The target was a bacterial protein containing a bifunctional deaminase-reductase C-terminal domain, and the sequence used may represent only one domain of it. Its binding site combined helix, strand and loop segments, presenting aromatic and aliphatic side chains alongside polar groups.

Target sequence: MGKVQILAVLTMDGCQSSELCCKAYKELRLEDCGINKIRENALYHITPDYSISMLDEWRKSTTDICYLAEVTPEKADYINGLLRMRVVDEIILYTIPFIAGTGKRFFQSALPQGQWTLTSQKVYRNGVVRHIYKACV

Starting minibinder, 70 residues: GLGEVEEAFEMHDEAVERGESVVPALRILKKLGEKDEEAFEAIRERRKEKKGDPVLYHQYFPLYFHVKHQ

The two are predicted to dock like this:
Amino acid sequence: MGKVQILAVLTMDGCQSSELCCKAYKELRLEDCGINKIRENALYHITPDYSISMLDEWRKSTTDICYLAEVTPEKADYINGLLRMRVVDEIILYTIPFIAGTGKRFFQSALPQGQWTLTSQKVYRNGVVRHIYKACV
Amino acid sequence: GLGEVEEAFEMHDEAVERGESVVPALRILKKLGEKDEEAFEAIRERRKEKKGDPVLYHQYFPLYFHVKHQ
């Protein structure tokens, strides 16, 4: 079976890292936290041109193919749509040790209520934490 | 080249039949289709050729979609 993953880099208060402009954030060096391996593992990188129904069909029809949607401000509504339609199999969450204090949270209202299973975590010395959650169905 | 594309199609279809990873063959096809017009056309035609095989057709559709939107 294939899978649809999202990759999010969020502050402690749930805002996208692009909301930060401080020097200390730029020094975190997320490339040392394994983020590029996640990008490289995915065969296809999802854009809003991918319809939700196509992804749902493809993830069920393909073998071992990973489709990755990386959270950006431009894709936030689209990716929340993937969550609402229950097309996301895994959430890869990098929590960075910052409070944004302002800006929009990535996780929007009216998302499906449900439990997710933590399948992997890693704590980095720079205070970054990575969690991988799998959808329970 | 077309020879490389045909070898990668065979590699992909054998992996599907054996239940092995399809990713190595698809990475080759993806790179060829992104940069080579003949490879892109071969991928477009392969998707059409496999319409009678739902398993193979659905494997080639995301590949075609990716290279078309490059």
């Amino acid at each position: 079976m294939g899978k649809v993953q999202i990759l999010a880099v969020l502050t402690m208060d749930g805002c996208q890292s692009s909301e930060l402009c401080c020097k200390a954030y730029k020094e975190l060096r997320l490339e040392d936290c394994g983020i590029n391996k996640i990008r490289e593992n995915a065969l296809y990188h999802i854009t809003p041109d991918y319809s939700i129904s196509m992804l749902d069909e493809w993830r069920k029809s393909t073998t071992d193919i990973c489709y990755l949607a990386e959270v950006t401000p431009e894709k936030a509504d689209y990716i929340n749509g993937l969550l609402r339609m229950r097309v996301v199999d895994e959430i890869i969450l990098y929590t960075i040790p910052f409070i944004a204090g302002t800006g929009k949270r990535f996780f929007q209202s009216a998302l499906p209520q449900g439990q997710w299973t933590l399948t992997s975590q890693k704590v980095y010395r720079n205070g970054v934490v990575r969690h991988i959650y799998k959808a329970c169905v | 080249g077309l020879g490389e594309v045909e070898e990668a199609f065979e590699m992909h279809d054998e992996a599907v039949e054996r239940g092995e990873s399809v990713v190595p063959a698809l990475r080759i096809l993806k790179k060829l289709g992104e940069k080579d017009e003949e490879a892109f056309e071969a991928i477009r035609e392969r998707r059409k050729e496999k319409k009678g095989d739902p398993v193979l057709y659905h494997q080639y559709f995301p590949l075609y979609f990716h290279v078309k939107h490059q």

All structures and outcomes reported here were computed rather than measured, and remain plausible but untested predictions.

The starting binder used two helices. Helix 2 lay against target Leu43, Asp64 and Ile65 and hydrogen-bonded to the backbone of target Glu40, Asn41 and Leu43. Helix 4 covered a largely aromatic surface that included target Tyr44, Tyr50, Met54, Trp58 and Tyr67. Each trial edited the best binder so far, termed the parent, and was compared with it.

Trial 1 changed valine 23 to tyrosine and phenylalanine 65 to arginine, and predicted affinity decreased sharply. In the parent, Val23 rested against target Asp64, while Phe65 lay among target Asp49, Tyr50, Met54 and Trp58. The variant could not be placed reliably, so its contacts were unknown. Crowding by the tyrosine or a charge in a largely hydrophobic patch may have been responsible.

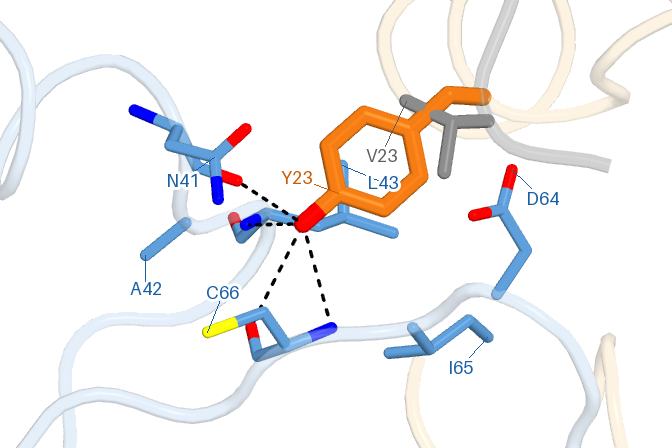
Binder valine 23 to tyrosine near target Leu43, Asp64 and Ile65, with the old side chain in gray, the new one in orange and target residues in blue. Each close-up shows one of several predicted models, with close polar atoms joined by dashes; the description keeps to bonds found in a majority of the models.

Trial 2 changed leucine 26 to phenylalanine and glutamine 59 to histidine, leaving computed binding essentially unchanged. Binder Leu26 had packed against target Leu43 and Ile65, whereas the phenylalanine only grazed these and Tyr44. Binder position 59 traded target Thr62 for Thr63. The two rings offered no evident net advantage, and the parent was retained.

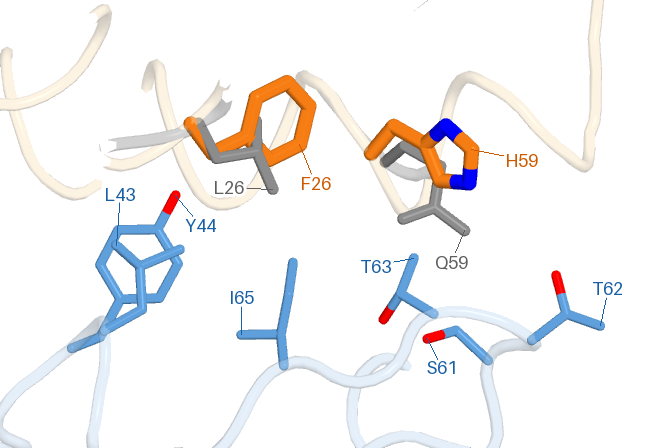
Binder leucine 26 to phenylalanine and glutamine 59 to histidine, with target Leu43, Thr62, Thr63 and Ile65.

Trial 3, proline 62 to valine with histidine 66 to tryptophan, was disfavored by the calculation. The valine kept the proline's contacts with target Tyr44, Trp58 and Tyr67 and added Thr62, while the tryptophan extended beyond target Tyr44 to His45, Tyr50 and Trp58. Binder helix 2, however, lost contacts with target Leu43 and Ile65, including the hydrogen bond from binder Lys30. Broader packing by one helix may have come at the expense of the other.

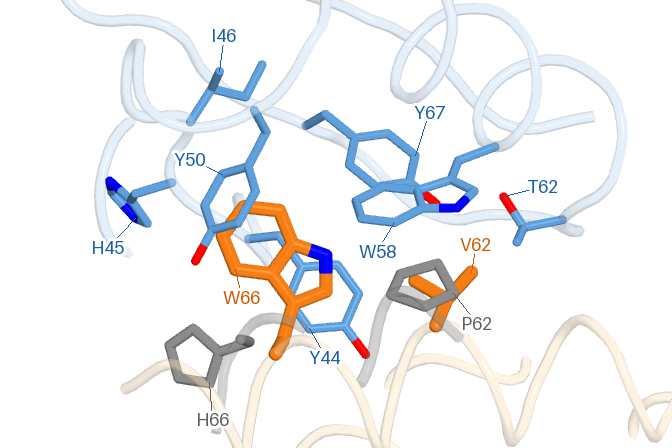
Binder proline 62 to valine and histidine 66 to tryptophan, with target Tyr44, His45, Tyr50, Trp58 and Tyr67.

In trial 4, glutamine 59 to asparagine and proline 62 to isoleucine together increased predicted affinity. The shorter asparagine drew back from target Thr62, and the isoleucine packed against target Tyr44 and Trp58 but no longer Tyr67. Elsewhere, binder Val23 reached target Ile65, binder Lys30 reached target Tyr44, and binder His58 hydrogen-bonded to target Ser61, although hydrogen bonds to target Asp64 and Tyr44 were lost. Proline lacks the backbone NH that supports a helix, so replacing it with a larger hydrophobic residue may have seated helix 4 better. Proline removal had not sufficed in trial 3, however, and neither edit was tested alone. Both were carried forward.

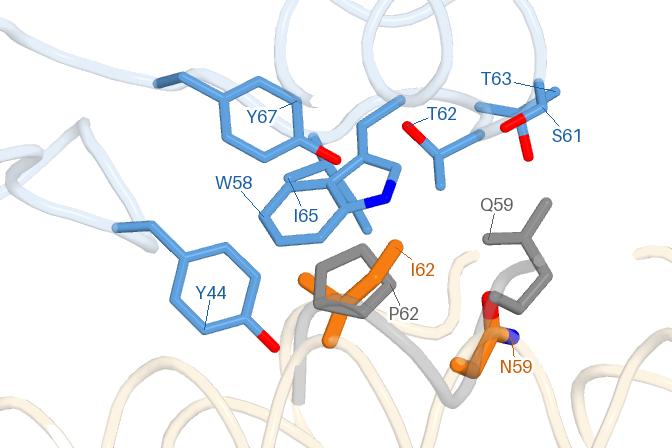
Binder glutamine 59 to asparagine and proline 62 to isoleucine, with target Tyr44, Trp58, Thr62 and Tyr67.

Trial 5 changed valine 23 to serine and leucine 26 to glutamate, and was predicted to destabilize the complex greatly. The parent's Val23 had touched target Asp64 and Ile65, and its Leu26 had covered target Leu43. No dependable arrangement emerged for the variant. A small hydroxyl-bearing side chain and a carboxylate were probably poor partners for the aliphatic surface, and the glutamate may also have been repelled by target Asp64.

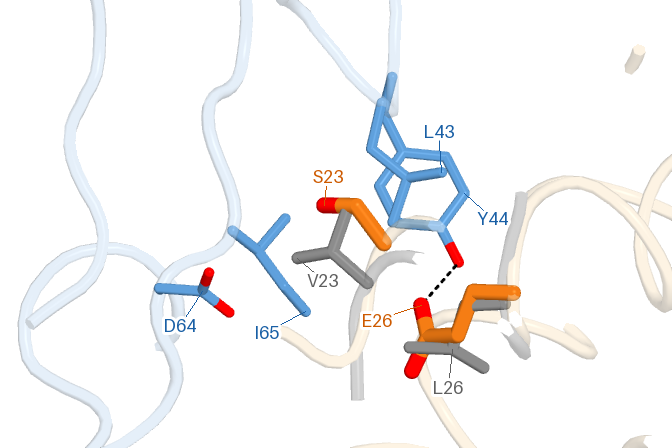
Binder valine 23 to serine and leucine 26 to glutamate, with target Leu43, Asp64 and Ile65.

With lysine 30 to arginine and isoleucine 62 to lysine in trial 6, computed binding went down. The arginine preserved the hydrogen bond to the backbone of target Leu43 but gave up packing against Leu43 and Tyr44. Binder Lys62 retained target Trp58 and also lost Tyr44. Both edits thus withdrew packing from the same aromatic ring, a plausible cause of the decline.

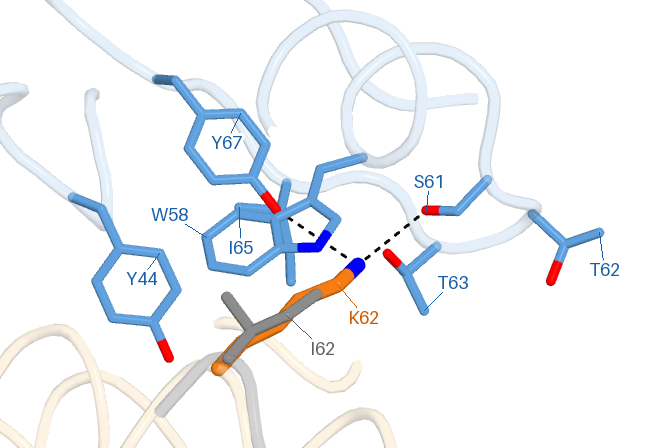
Binder isoleucine 62 to lysine, with target Tyr44, Trp58 and Tyr67.

Trial 7, leucine 63 to histidine and histidine 66 to phenylalanine, was far inferior by the score. Binder Leu63 had only brushed target Tyr44, whereas binder His66 had packed against it and hydrogen-bonded to target Tyr50. The variant's placement was uncertain. A phenylalanine side chain cannot form that hydrogen bond, which may have mattered, as may the greater polarity at position 63.

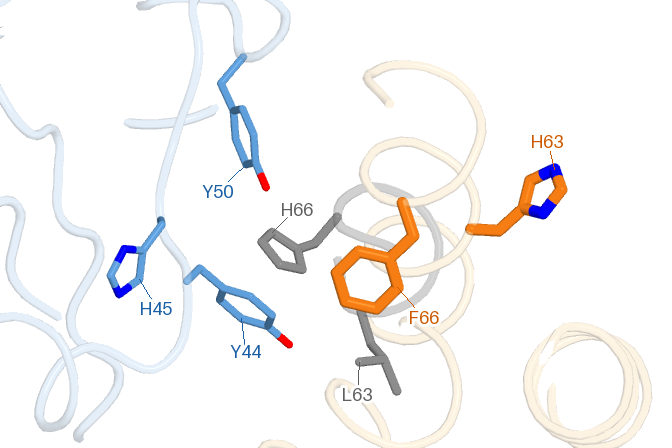
Binder leucine 63 to histidine and histidine 66 to phenylalanine, overlaid on the parent's pose beside target Tyr44, His45 and Tyr50.

Trial 8 changed arginine 27 to glycine and leucine 63 to methionine, and predicted affinity decreased steeply. Binder Arg27 had hydrogen-bonded to the backbone of target Glu40 and Asn41 and lain against Leu43, while binder Leu63 made only its marginal contact with target Tyr44. The variant had no well-defined binding mode. Glycine removed the side chain that made those hydrogen bonds and probably also loosened helix 2.

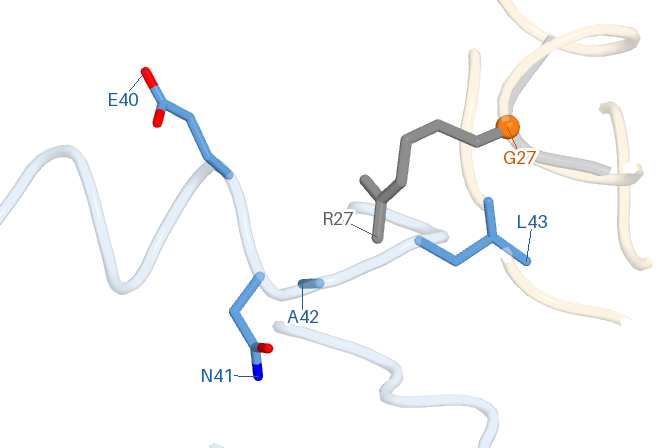
Binder arginine 27 to glycine, overlaid on the parent's pose beside target Glu40, Asn41 and Leu43.

Trial 9 combined isoleucine 62 to lysine with leucine 63 to valine and was strongly disfavored by the calculation. Contacts at the edited positions changed little: the lysine met target Tyr44 and Trp58, and the valine skimmed Tyr44. However, binder Val23 lost target Asp64 and Ile65, and binder His58 lost its hydrogen bond to target Ser61. A partly buried charge, or valine's lower helix propensity, could have disturbed the wider fit.

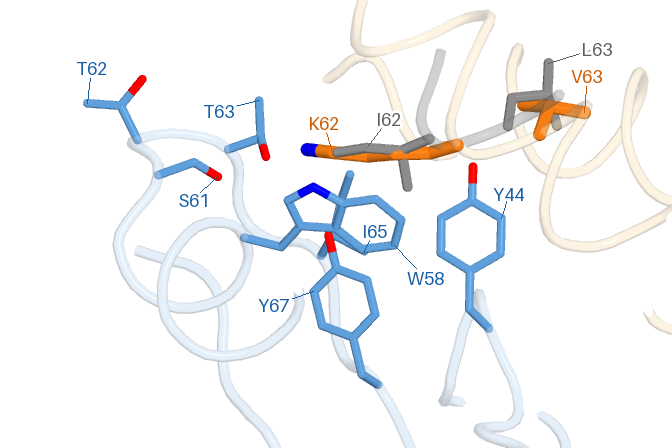
Binder isoleucine 62 to lysine and leucine 63 to valine, with target Tyr44, Trp58, Ser61 and Ile65.

Trial 10 changed arginine 27 to tyrosine and histidine 69 to asparagine, and computed binding went down markedly. The tyrosine still packed against target Leu43 but lacked the hydrogen bonds to the backbone of Glu40 and Asn41. The asparagine scarcely reached target Asp49, against which the histidine had rested, and the binder shifted on the target. Packing alone appeared to be a poor substitute for the arginine's hydrogen bonds, although the second edit may have contributed.

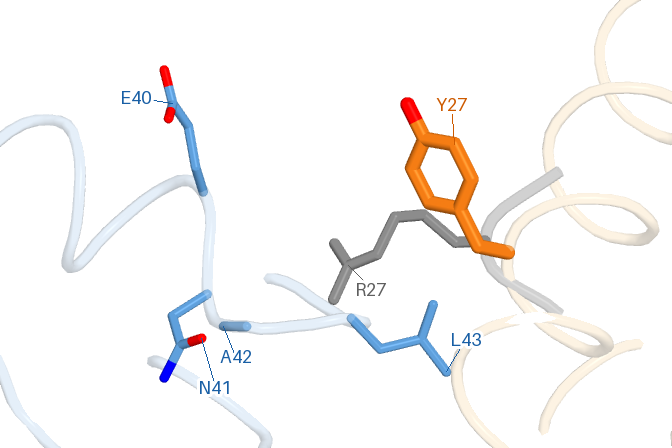
Binder arginine 27 to tyrosine, with target Glu40, Asn41 and Leu43.

Trial 11, histidine 58 to leucine and phenylalanine 61 to tyrosine, was predicted to stabilize the complex. The leucine exchanged the histidine's hydrogen bond to target Ser61 for packing against Ser61 and Thr62, and the tyrosine preserved the aromatic contact with target Trp58. Because a surface hydrogen bond competes with water, nonpolar packing may have been worth more here, but the effects of the two edits were not separated. This variant became the parent.

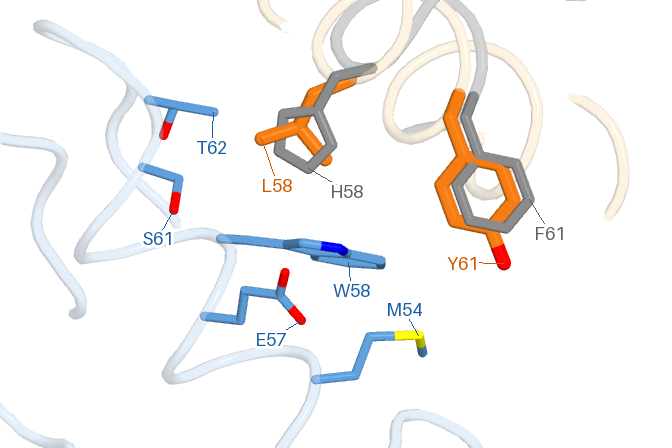
Binder histidine 58 to leucine and phenylalanine 61 to tyrosine, with target Trp58, Ser61 and Thr62.

In trial 12, isoleucine 62 to valine and leucine 63 to lysine produced a large decrease in predicted affinity. The parent's Ile62 had packed against target Tyr44 and Trp58, with its Leu63 at the fringe of the same tyrosine. No trustworthy complex was obtained for the variant. Trimming a central hydrophobic residue while placing a charge next to it probably suited this aromatic surface poorly.

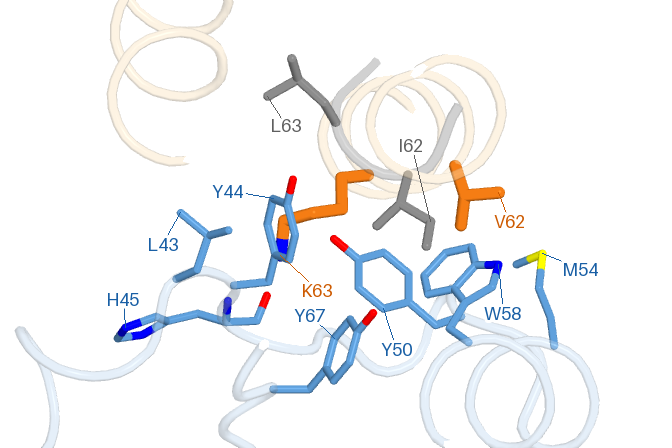
Binder isoleucine 62 to valine and leucine 63 to lysine, overlaid on the parent's pose beside target Tyr44, Trp58 and Tyr67.

Trial 13 changed arginine 27 to lysine and isoleucine 62 to valine, and was inferior by the score. The lysine kept the positive charge and the contact with target Leu43, but lost the hydrogen bonds to the backbone of Glu40 and Asn41. The valine kept target Tyr44 and Trp58 and added Tyr67. This pattern suggested that the reach and multiple donors of arginine's guanidinium group mattered beyond its charge, though a cost from the smaller valine could not be excluded.

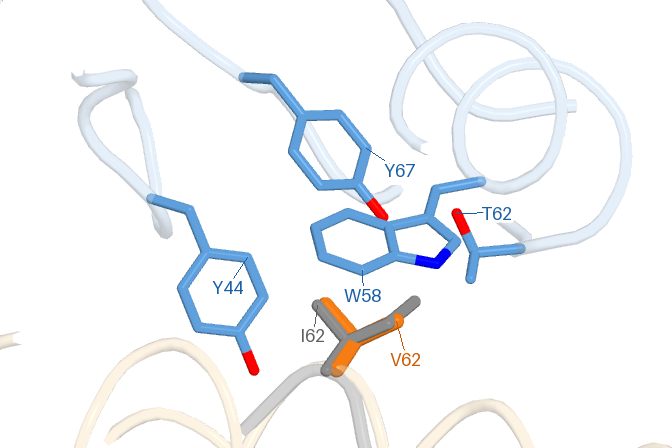
Binder isoleucine 62 to valine, with target Tyr44, Trp58, Thr62 and Tyr67.

Trial 14 changed valine 55 to alanine and valine 67 to isoleucine, and computed binding went up. Neither position in helix 4 touched the target consistently before or after, so the contacts did not explain the result. Both replacements generally suit helices better than valine, making an indirect effect conceivable. Both edits were kept.

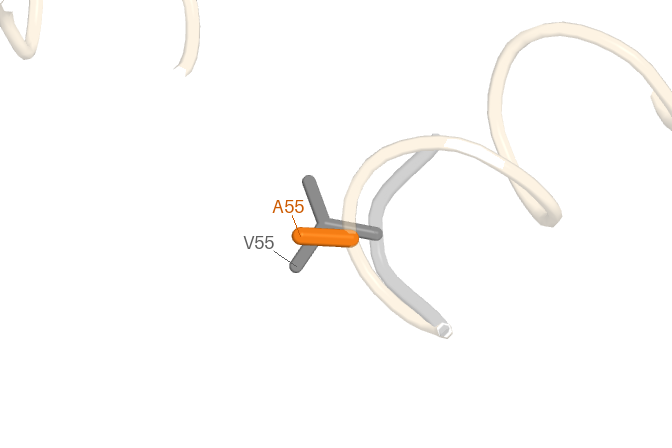
Binder valine 55 to alanine, with no target residue near enough to be drawn.

Trial 15, leucine 63 to tryptophan with histidine 66 to isoleucine, was predicted to destabilize the complex severely. The tryptophan engaged target Tyr44 more fully than the leucine had. The isoleucine touched target Tyr44 and Tyr50 but lacked the histidine's hydrogen bond to the latter, and binder Lys30 lost its packing against target Leu43. As in trial 7, the outcome was consistent with a need for that hydrogen bond, though position 63 changed in both.

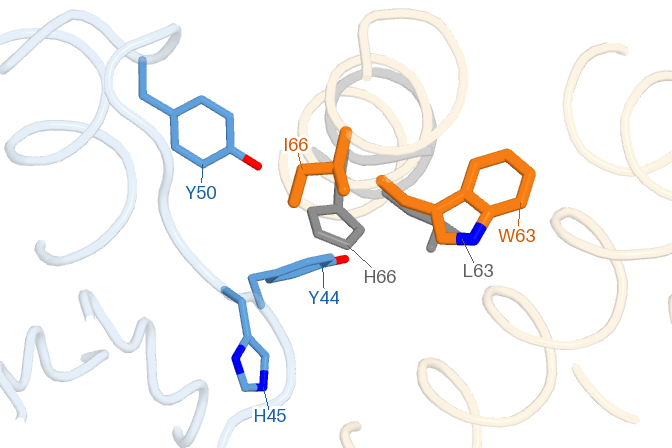
Binder leucine 63 to tryptophan and histidine 66 to isoleucine, with target Tyr44, His45 and Tyr50.

In trial 16, leucine 58 to asparagine and leucine 63 to methionine were together disfavored by the calculation. Where binder Leu58 had packed against target Ser61 and Thr62, the asparagine made only glancing contact with Ser61. The methionine gained packing against target Tyr44, but binder Lys30 ceased to pack against target Leu43 and Tyr44, and binder Val23 lost target Ile65. These losses presumably outweighed the gain, and the parent was retained.

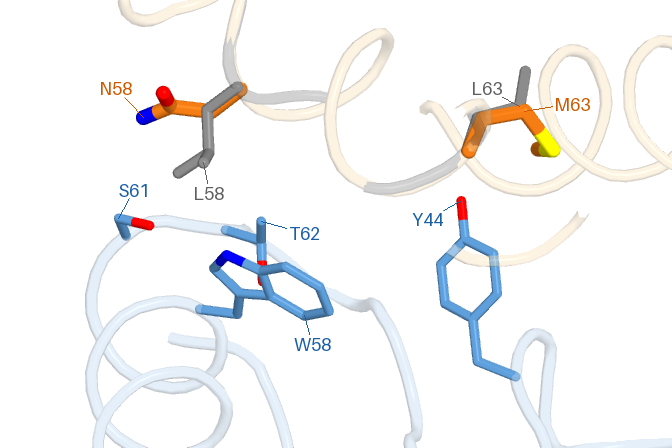
Binder leucine 58 to asparagine and leucine 63 to methionine, with target Tyr44, Trp58, Ser61 and Thr62.

The best design overall was that of trial 14, which was far superior to the start by the score and had a confidently predicted interface. It carried valine 55 to alanine, histidine 58 to leucine, glutamine 59 to asparagine, phenylalanine 61 to tyrosine, proline 62 to isoleucine and valine 67 to isoleucine.

Final sequence: GLGEVEEAFEMHDEAVERGESVVPALRILKKLGEKDEEAFEAIRERRKEKKGDPALYLNYYILYFHIKHQ

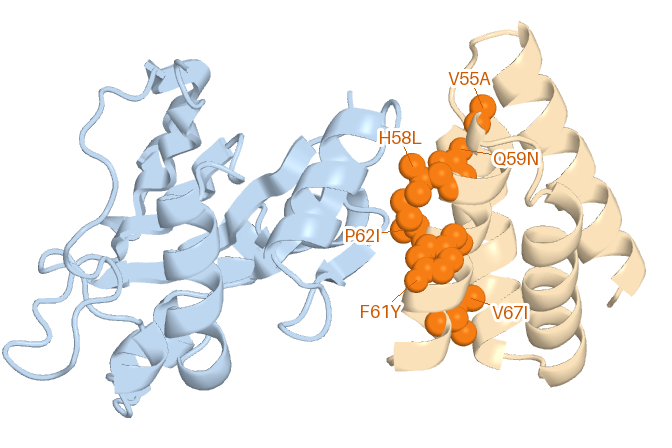
The whole final complex, with the target in pale blue, the binder in pale orange and side chains differing from the start as orange spheres.

Because edits always came in pairs, preferences at single positions remained inferences. On binder helix 2, the predictions favored nonpolar residues at positions 22, 23 and 26 against target Leu43 and Ile65, arginine at 27 to hydrogen-bond to the backbone of target Glu40 and Asn41, and lysine at 30 along target Leu43 and Tyr44. On helix 4, they favored leucine at 58 against target Ser61 and Thr62, isoleucine at 62 against target Tyr44 and Trp58, aromatic rings at 61 and 65 beside target Trp58, and histidine at 66 to hydrogen-bond to target Tyr50. They disfavored variants that placed a charge at binder position 26, 62 or 65, that replaced binder Arg27, His66 or even the lightly engaged Leu63, or that gained packing on helix 4 while surrendering it on helix 2.